# Mutations in a minibinder against recombination endonuclease VII

The target is recombination endonuclease VII from Micromonospora: MTDCVVCGGLLTGRRRKFCGSACSKQAARAAWIEKVYGITLAEWDRILEEQGGGCGICERKPRTKPDGSEEVFHLDHEHANGQAGPVRGILCPYCNTRLIGRLKDHTKAQKMADYLREPPATRALGRTVIAPGRPKKKRQPRRRRS

The starting binder, which is the first lead: GNEIVITVYLRLNGVPAKIVDVTIFKDDTAEDINYRIFEKMVEEGYEILKARMESYETDEALDVRVMMEVKDDETGDIYTFIKDVRLEKPQ

The predicted pose of the binder on its target:
């Protein structure tokens, strides 16, 4: 075969499959989604579109890195004990690892939201009380050089 | 300065048989590294048969292990590799 499997362009030199890096990158992305996540690129695109083009929790869109590559988002699915589970959506690395990865129960997530919105301390005390931060060592008086 | 070239040895029947160099970056996440290796294998004409990644991150470093089984599209030969990558964080 003398044609690029992605664009149909002529293959030259030692190339046997892709005419250049743009086509190989496109093929790699499709293969990644299908092999690693087990869904088609069309299904990925439909899920992302439903989410407004960004992370399903924080809405942040994938960033383009200085080298031109795009930040890798994650397909989130429920699994226990290593078993496959239902696909929930597409998340940025932070929301996938630090949020959903640690919090699997929507009931608890709602309780956390309520806690932050209306803290029990404020209800109990009738006002917002500001706790001191960790104090820094008091600065000793120092001579200034001038 | 921000690029790092890592070398992956593809093993055929337990013996290192091919070398593939992959460019990664000091600010890559574990998933970035995994994707760049995956992408390079596709670019070099391999079909990914199996792919796994494990990572561990502390304040001092990111450690990533990438494990793949890949098939050469031309010959049908099946290679495996395990690549360990450590990215140290600024002090």
């Amino acid at each position: 075969m003398t044609d690029c499997v992605v664009c149909g362009g002529l293959l030259t030199g030692r190339r046997r499959k892709f005419c250049g890096s743009a086509c190989s990158k496109q093929a790699a992305r499709a293969a990644w989604i299908e092999k690693v996540y087990g869904i088609t690129l069309a299904e990925w695109d439909r899920i992302l579109e439903e989410q407004g083009g960004g992370c399903g929790i924080c809405e942040r869109k994938p960033r383009t890195k200085p080298d031109g590559s795009e930040e890798v988002f994650h397909l989130d699915h429920e699994h226990a004990n290593g078993q496959a589970g239902p696909v929930r959506g597409i998340l940025c690395p932070y929301c996938n690892t630090r949020l959903i990865g640690r919090l699997k129960d929507h009931t608890k997530a709602q309780k956390m939201a309520d806690y932050l919105r209306e803290p029990p301390a404020t209800r109990a005390l009738g006002r917002t009380v500001i706790a001191p931060g960790r104090p820094k060592k008091k600065r000793q008086p120092r001579r200034r050089r001038s | 300065g921000n690029e790092i070239v890592i070398t992956v040895y593809l093993r055929l029947n337990g013996v290192p048989a091919k070398i593939v160099d992959v460019t990664i970056f000091k600010d890559d996440t574990a998933e970035d590294i995994n994707y760049r290796i995956f992408e390079k294998m596709v670019e070099e004409g391999y079909e990914i048969l199996k792919a796994r990644m494990e990572s561990y991150e502390t304040d001092e470093a990111l450690d990533v292990r990438v494990m793949m089984e890949v098939k050469d599209d031309e010959t049908g030969d099946i290679y495996t590799f395990i690549k360990d990558v450590r990215l140290e964080k600024p002090q």

Every structure and every verdict on binding here comes from prediction, not measurement.

## Design 1: p.Tyr35Gln

Problem: Does p.Tyr35Gln, in the binder's first helix, strengthen or weaken the predicted complex?

Solution: It weakens it greatly. Tyr35 lies against target Arg29, Trp32 and Val72 and hydrogen-bonds to the Arg29 backbone. With glutamine, the binder has no reliable placement, probably because a slim polar side chain cannot replace the broad ring.

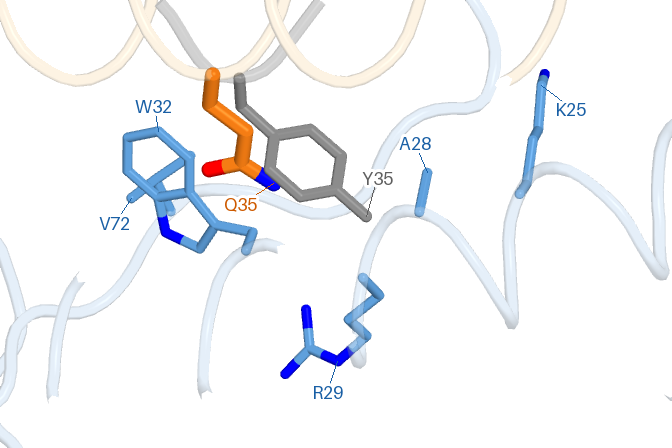
Mutation p.Tyr35Gln, with the old side chain gray, the new one orange, and target residues including Arg29, Trp32 and Val72 blue. Each close-up shows one of several predicted models, with close polar atoms joined by dashes; the discussion ignores those that don't recur across predictions.

## Design 2: p.Thr23Glu

Problem: Is p.Thr23Glu, in the second strand, predicted to help or hurt?

Solution: Neither. Threonine and glutamate both lack a steady contact with the target, so the new charge seems to have little to act on. The current lead stays.

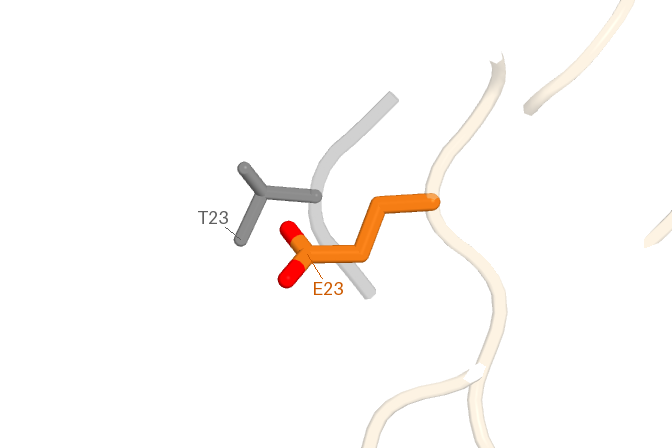
Mutation p.Thr23Glu, with no target residue near enough to draw.

## Design 3: p.Tyr35His + p.Phe38Arg

Problem: Is predicted binding lost with p.Tyr35His + p.Phe38Arg, both in the first helix?

Solution: Yes, it declines sharply. In the current lead both rings touch target Trp32, and Phe38 also meets target Ala31 and Lys35. The variant cannot be docked with confidence. Histidine is smaller than tyrosine, and arginine brings positive charge toward a lysine, but their effects cannot be separated here.

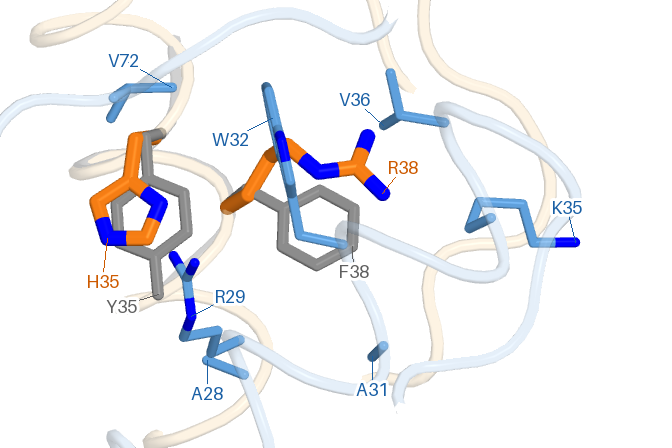
Mutations p.Tyr35His + p.Phe38Arg overlaid on the lead's pose, near target Arg29, Trp32 and Lys35.

## Design 4: p.Ile48Met

Problem: Does p.Ile48Met, in the third strand, strengthen or weaken the modelled complex?

Solution: It does neither. Ile48 only grazes target Lys35, whereas Met48 rests against it and adds a backbone hydrogen bond. Binder Asp32 also gains a hydrogen bond to target His74, and binder Phe38 reaches target Ala28. These extra contacts bring no clear advantage, and isoleucine stays.

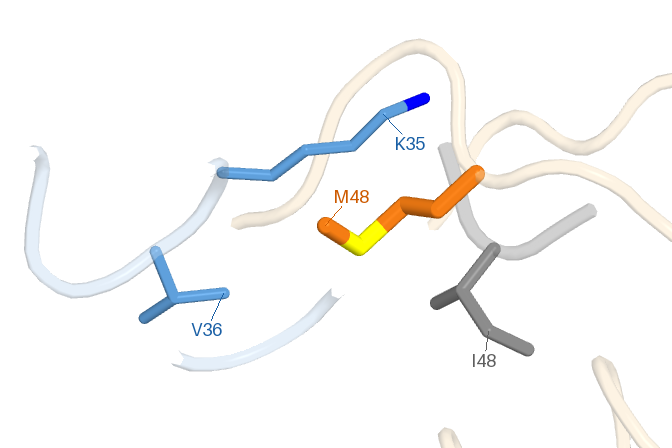
Mutation p.Ile48Met beside target Lys35 and Val36.

## Design 5: p.Thr29Lys + p.Glu31Leu

Problem: Does p.Thr29Lys + p.Glu31Leu help or hurt predicted binding?

Solution: It hurts badly. Binder Thr29, in a loop, brushes target Lys65, while Glu31, in the first helix, leans on target His74. No dependable complex emerges after the changes. The two lysines might repel, or leucine might fit poorly; this pair alone cannot tell us which.

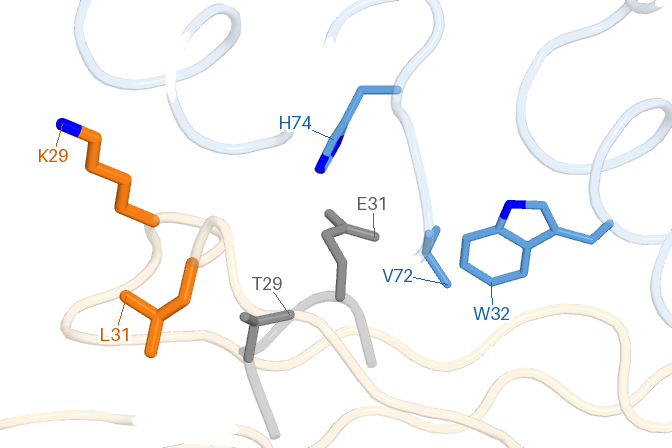
Mutations p.Thr29Lys + p.Glu31Leu overlaid on the lead's pose, with target Trp32, Val72 and His74.

## Design 6: p.Glu43Tyr

Problem: Is computed binding lost with p.Glu43Tyr, in the first helix?

Solution: Yes, it falls steeply. Glu43 sits against target Ser24, and with tyrosine the binder's position becomes uncertain. A bulky ring may be hard to accommodate here, or the lost charge may matter.

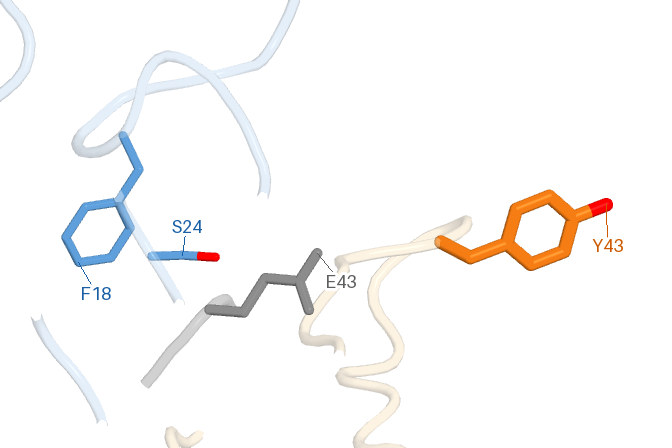
Mutation p.Glu43Tyr overlaid on the lead's pose, near target Phe18 and Ser24.

## Design 7: p.Glu31Leu

Problem: Does p.Glu31Leu alone strengthen or weaken the predicted complex?

Solution: It weakens it severely. Glutamate contacts target His74, but leucine yields no trustworthy arrangement to inspect. This mutation is enough to account for a drop like that in design 5, although the effect of p.Thr29Lys remains unknown.

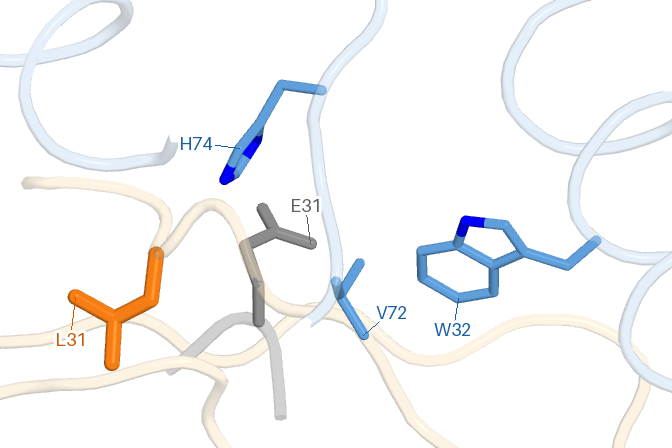
Mutation p.Glu31Leu overlaid on the lead's pose, near target Trp32, Val72 and His74.

## Design 8: p.Glu74Asp

Problem: Is the loop mutation p.Glu74Asp expected to help or hurt?

Solution: Neither. Binder Glu74 lies along target Arg16 and forms a salt bridge with it, while the shorter aspartate hardly reaches. That bridge apparently contributes little. The starting binder remains the current lead.

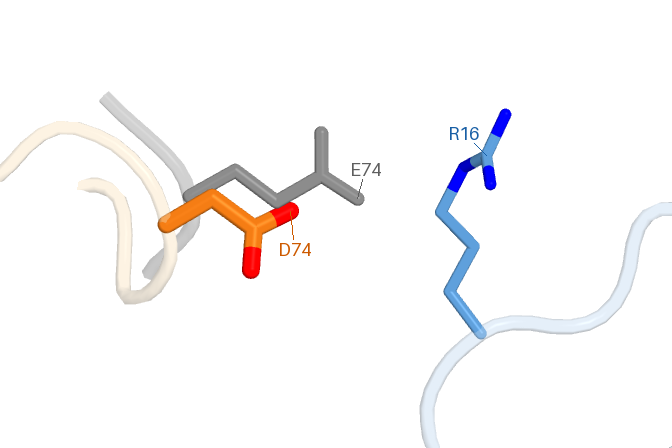
Mutation p.Glu74Asp beside target Arg16.

## Design 9: p.Glu31Met

Problem: Is predicted binding lost with p.Glu31Met?

Solution: No, it improves, and this becomes the current lead. Met31 keeps glutamate's contact with target His74 and adds target Trp32 and Val72. Since leucine fares so poorly, nonpolar character alone is not the explanation. Methionine's flexible, unbranched chain probably settles where a branched one cannot.

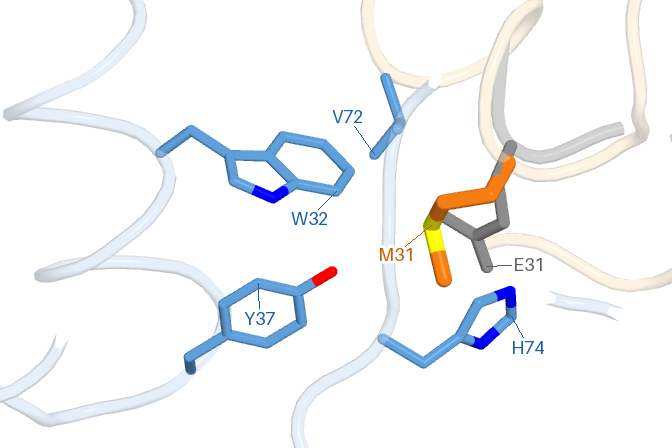
Mutation p.Glu31Met among target Trp32, Tyr37, Val72 and His74.

## Design 10: p.Asp32Gln + p.Glu43Ser

Problem: Does p.Asp32Gln + p.Glu43Ser, in the first helix, strengthen or weaken the modelled complex?

Solution: It weakens it greatly. In the current lead, Asp32 forms a salt bridge with target Lys65 and a hydrogen bond to the target's Val72 backbone; Gln32 merely rests on that valine. Ser43 keeps only a trace of the contact with target Ser24. Elsewhere, binder Met31 loses target Val72, although binder Ile48 gains a backbone hydrogen bond to target Lys35. The lost charge pair is a plausible cause, but neither mutation is tested alone.

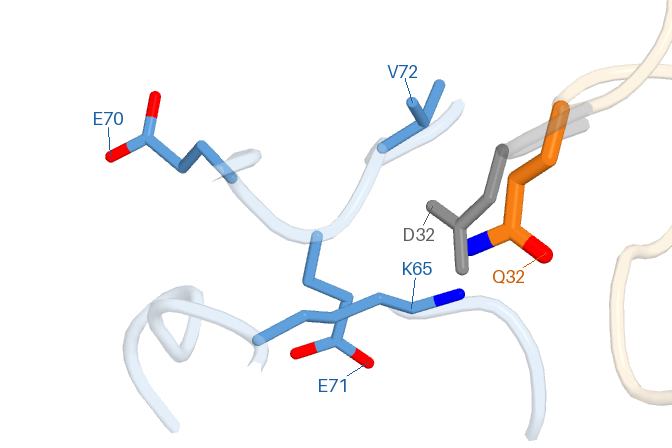
Mutation p.Asp32Gln near target Lys65, Glu71 and Val72.

## Design 11: p.Ile37Leu

Problem: Does p.Ile37Leu, in the first helix, help or hurt computed binding?

Solution: It helps, and Leu37 joins Met31 in the current lead. Neither isoleucine nor leucine touches the target consistently, so contacts do not explain the gain. Leucine's greater preference for helices may steady this part of the binder.

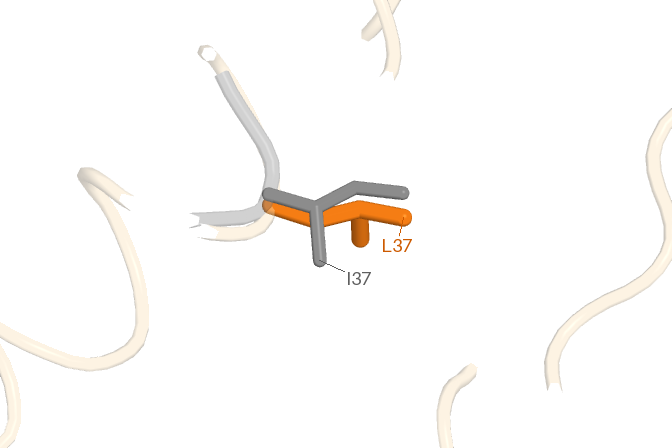
Mutation p.Ile37Leu, with no target residue within drawing range.

## Design 12: p.Phe25Leu + p.Asp32Glu

Problem: Is predicted binding lost with p.Phe25Leu + p.Asp32Glu?

Solution: No, it rises, and both mutations enter the current lead. In the second strand, Leu25 keeps phenylalanine's contact with target Asp67 and adds target Lys65. Glu32 preserves the salt bridge to that lysine and the hydrogen bond to the target's Val72 backbone, and now nestles against both residues. Binder Asp27 also gains a bridge to Lys65. A closer fit around the lysine may be responsible, though the credit belongs to the pair.

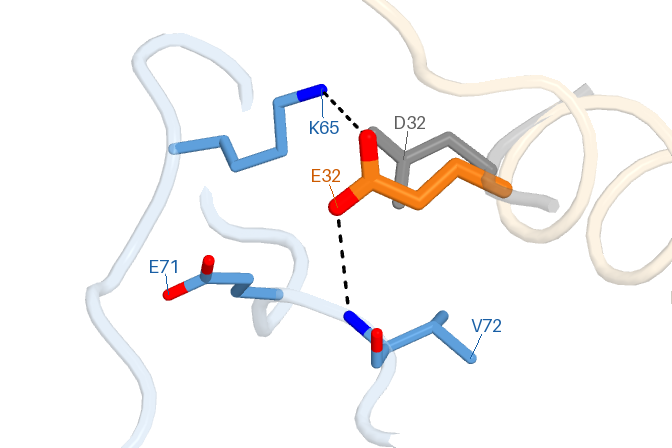
Mutation p.Asp32Glu near target Lys65, Glu71 and Val72.

## Design 13: p.Ser55Gln

Problem: Does p.Ser55Gln, in the third strand, strengthen or weaken the computed complex?

Solution: It does neither. Serine has no lasting contact with the target, and the longer glutamine finds none either. The mutation is not carried forward.

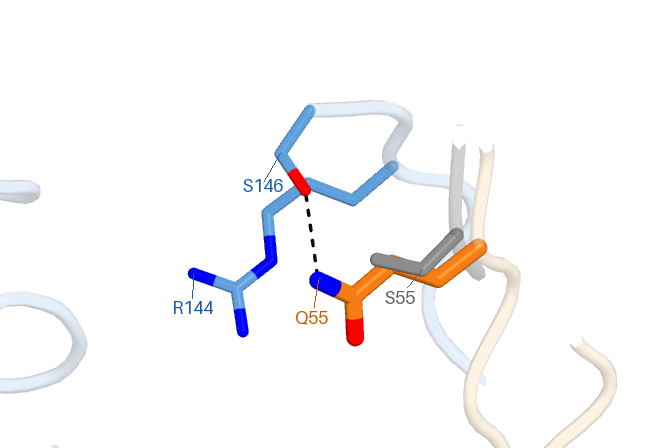
Mutation p.Ser55Gln with target Arg144 and Ser146.

## Design 14: p.Glu32Ser + p.Glu39Gln

Problem: Is p.Glu32Ser + p.Glu39Gln, in the first helix, predicted to help or hurt?

Solution: It hurts a great deal. Ser32 scarcely reaches target Lys65 and Val72, giving up the salt bridge and hydrogen bond. Gln39 retains the contact with target Ala28 and adds target Lys25. Binder Asp27 also loses its bridge to Lys65, and binder Tyr35 loses target Arg29. As in design 10, removing the acid at position 32 is a likely cause, but a second mutation again clouds the inference.

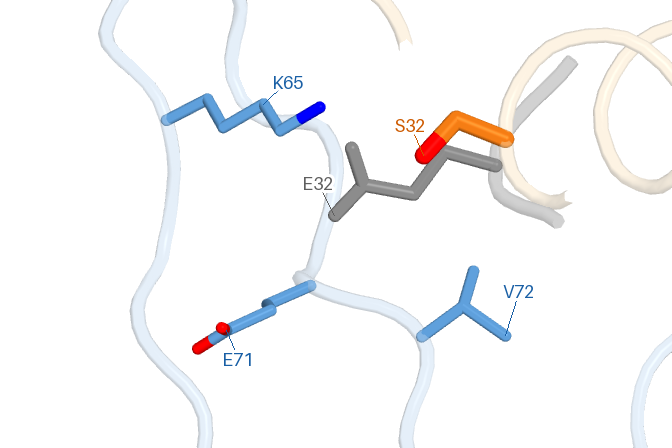
Mutation p.Glu32Ser near target Lys65, Glu71 and Val72.

## Design 15: p.Ile48Asp

Problem: Is modelled binding lost with p.Ile48Asp?

Solution: Yes, it drops sharply. Ile48 only skims target Lys35, and although aspartate could in principle pair with that lysine, no convincing complex results. Because methionine is tolerated, this strand position may need a nonpolar side chain, perhaps for the binder's own fold.

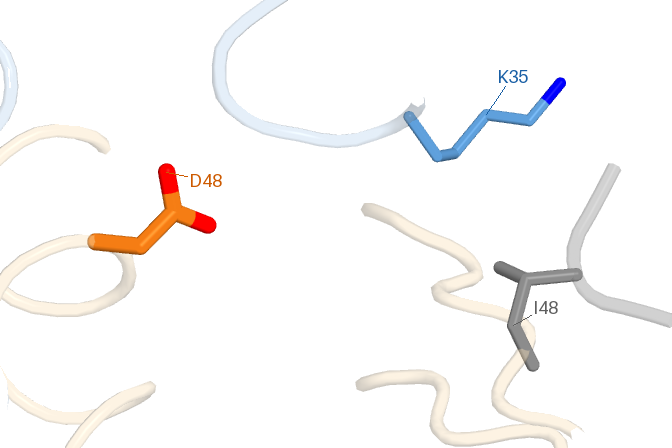
Mutation p.Ile48Asp overlaid on the lead's pose, beside target Lys35.

## Design 16: p.Arg36Lys

Problem: Does p.Arg36Lys, in the first helix, strengthen or weaken the predicted complex?

Solution: It does neither. Lysine keeps arginine's salt bridge to target Asp67 and hydrogen bond to target Ser69. The close approach to the like charge of target Lys65 disappears without evident benefit, so Arg36 stays.

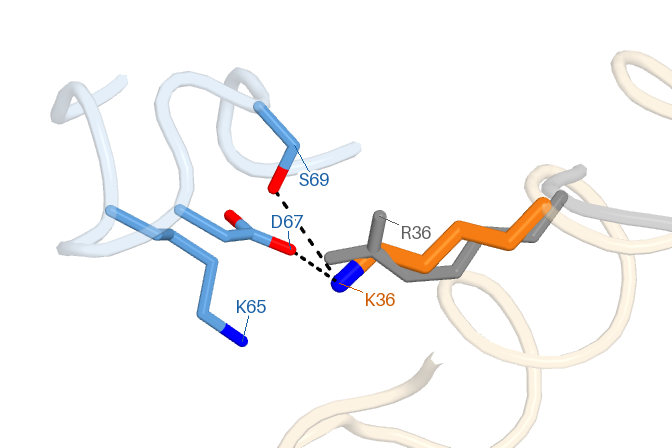
Mutation p.Arg36Lys among target Lys65, Asp67 and Ser69.

## The final design and what the target wants

Design 12, carrying p.Phe25Leu + p.Glu31Met + p.Asp32Glu + p.Ile37Leu, is the best overall. Its interface is modelled with confidence, and its predicted binding is far better than the starting binder's.

Its sequence: GNEIVITVYLRLNGVPAKIVDVTILKDDTAMEINYRLFEKMVEEGYEILKARMESYETDEALDVRVMMEVKDDETGDIYTFIKDVRLEKPQ

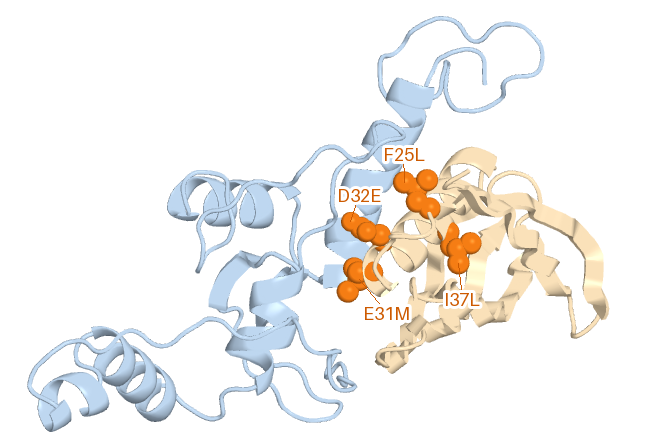
The final complex, with the target pale blue, the binder pale orange, and side chains that differ from the start as orange spheres.

The predictions favor a binder helix that gathers Met31, Asn34, Tyr35 and Phe38 around target Trp32, with binder Val42 covering target Phe18, Ala27 and Ala28. Position 31 does best with flexible methionine, and position 35 with its tyrosine ring. Leucine is preferred to isoleucine at 37, despite making no steady contact.

They also favor matching the charges on the target's loop. Binder Asp27, Asp28 and Glu32 pair with target Lys65, with binder Leu25 alongside, while either arginine or lysine at 36 serves target Asp67 and Ser69.

In the binder, the predictions argue against leucine at 31, glutamine at 35, tyrosine at 43 and aspartate at 48. On the weaker evidence of paired mutations, they also discourage removing the acid at 32 or placing arginine at 38.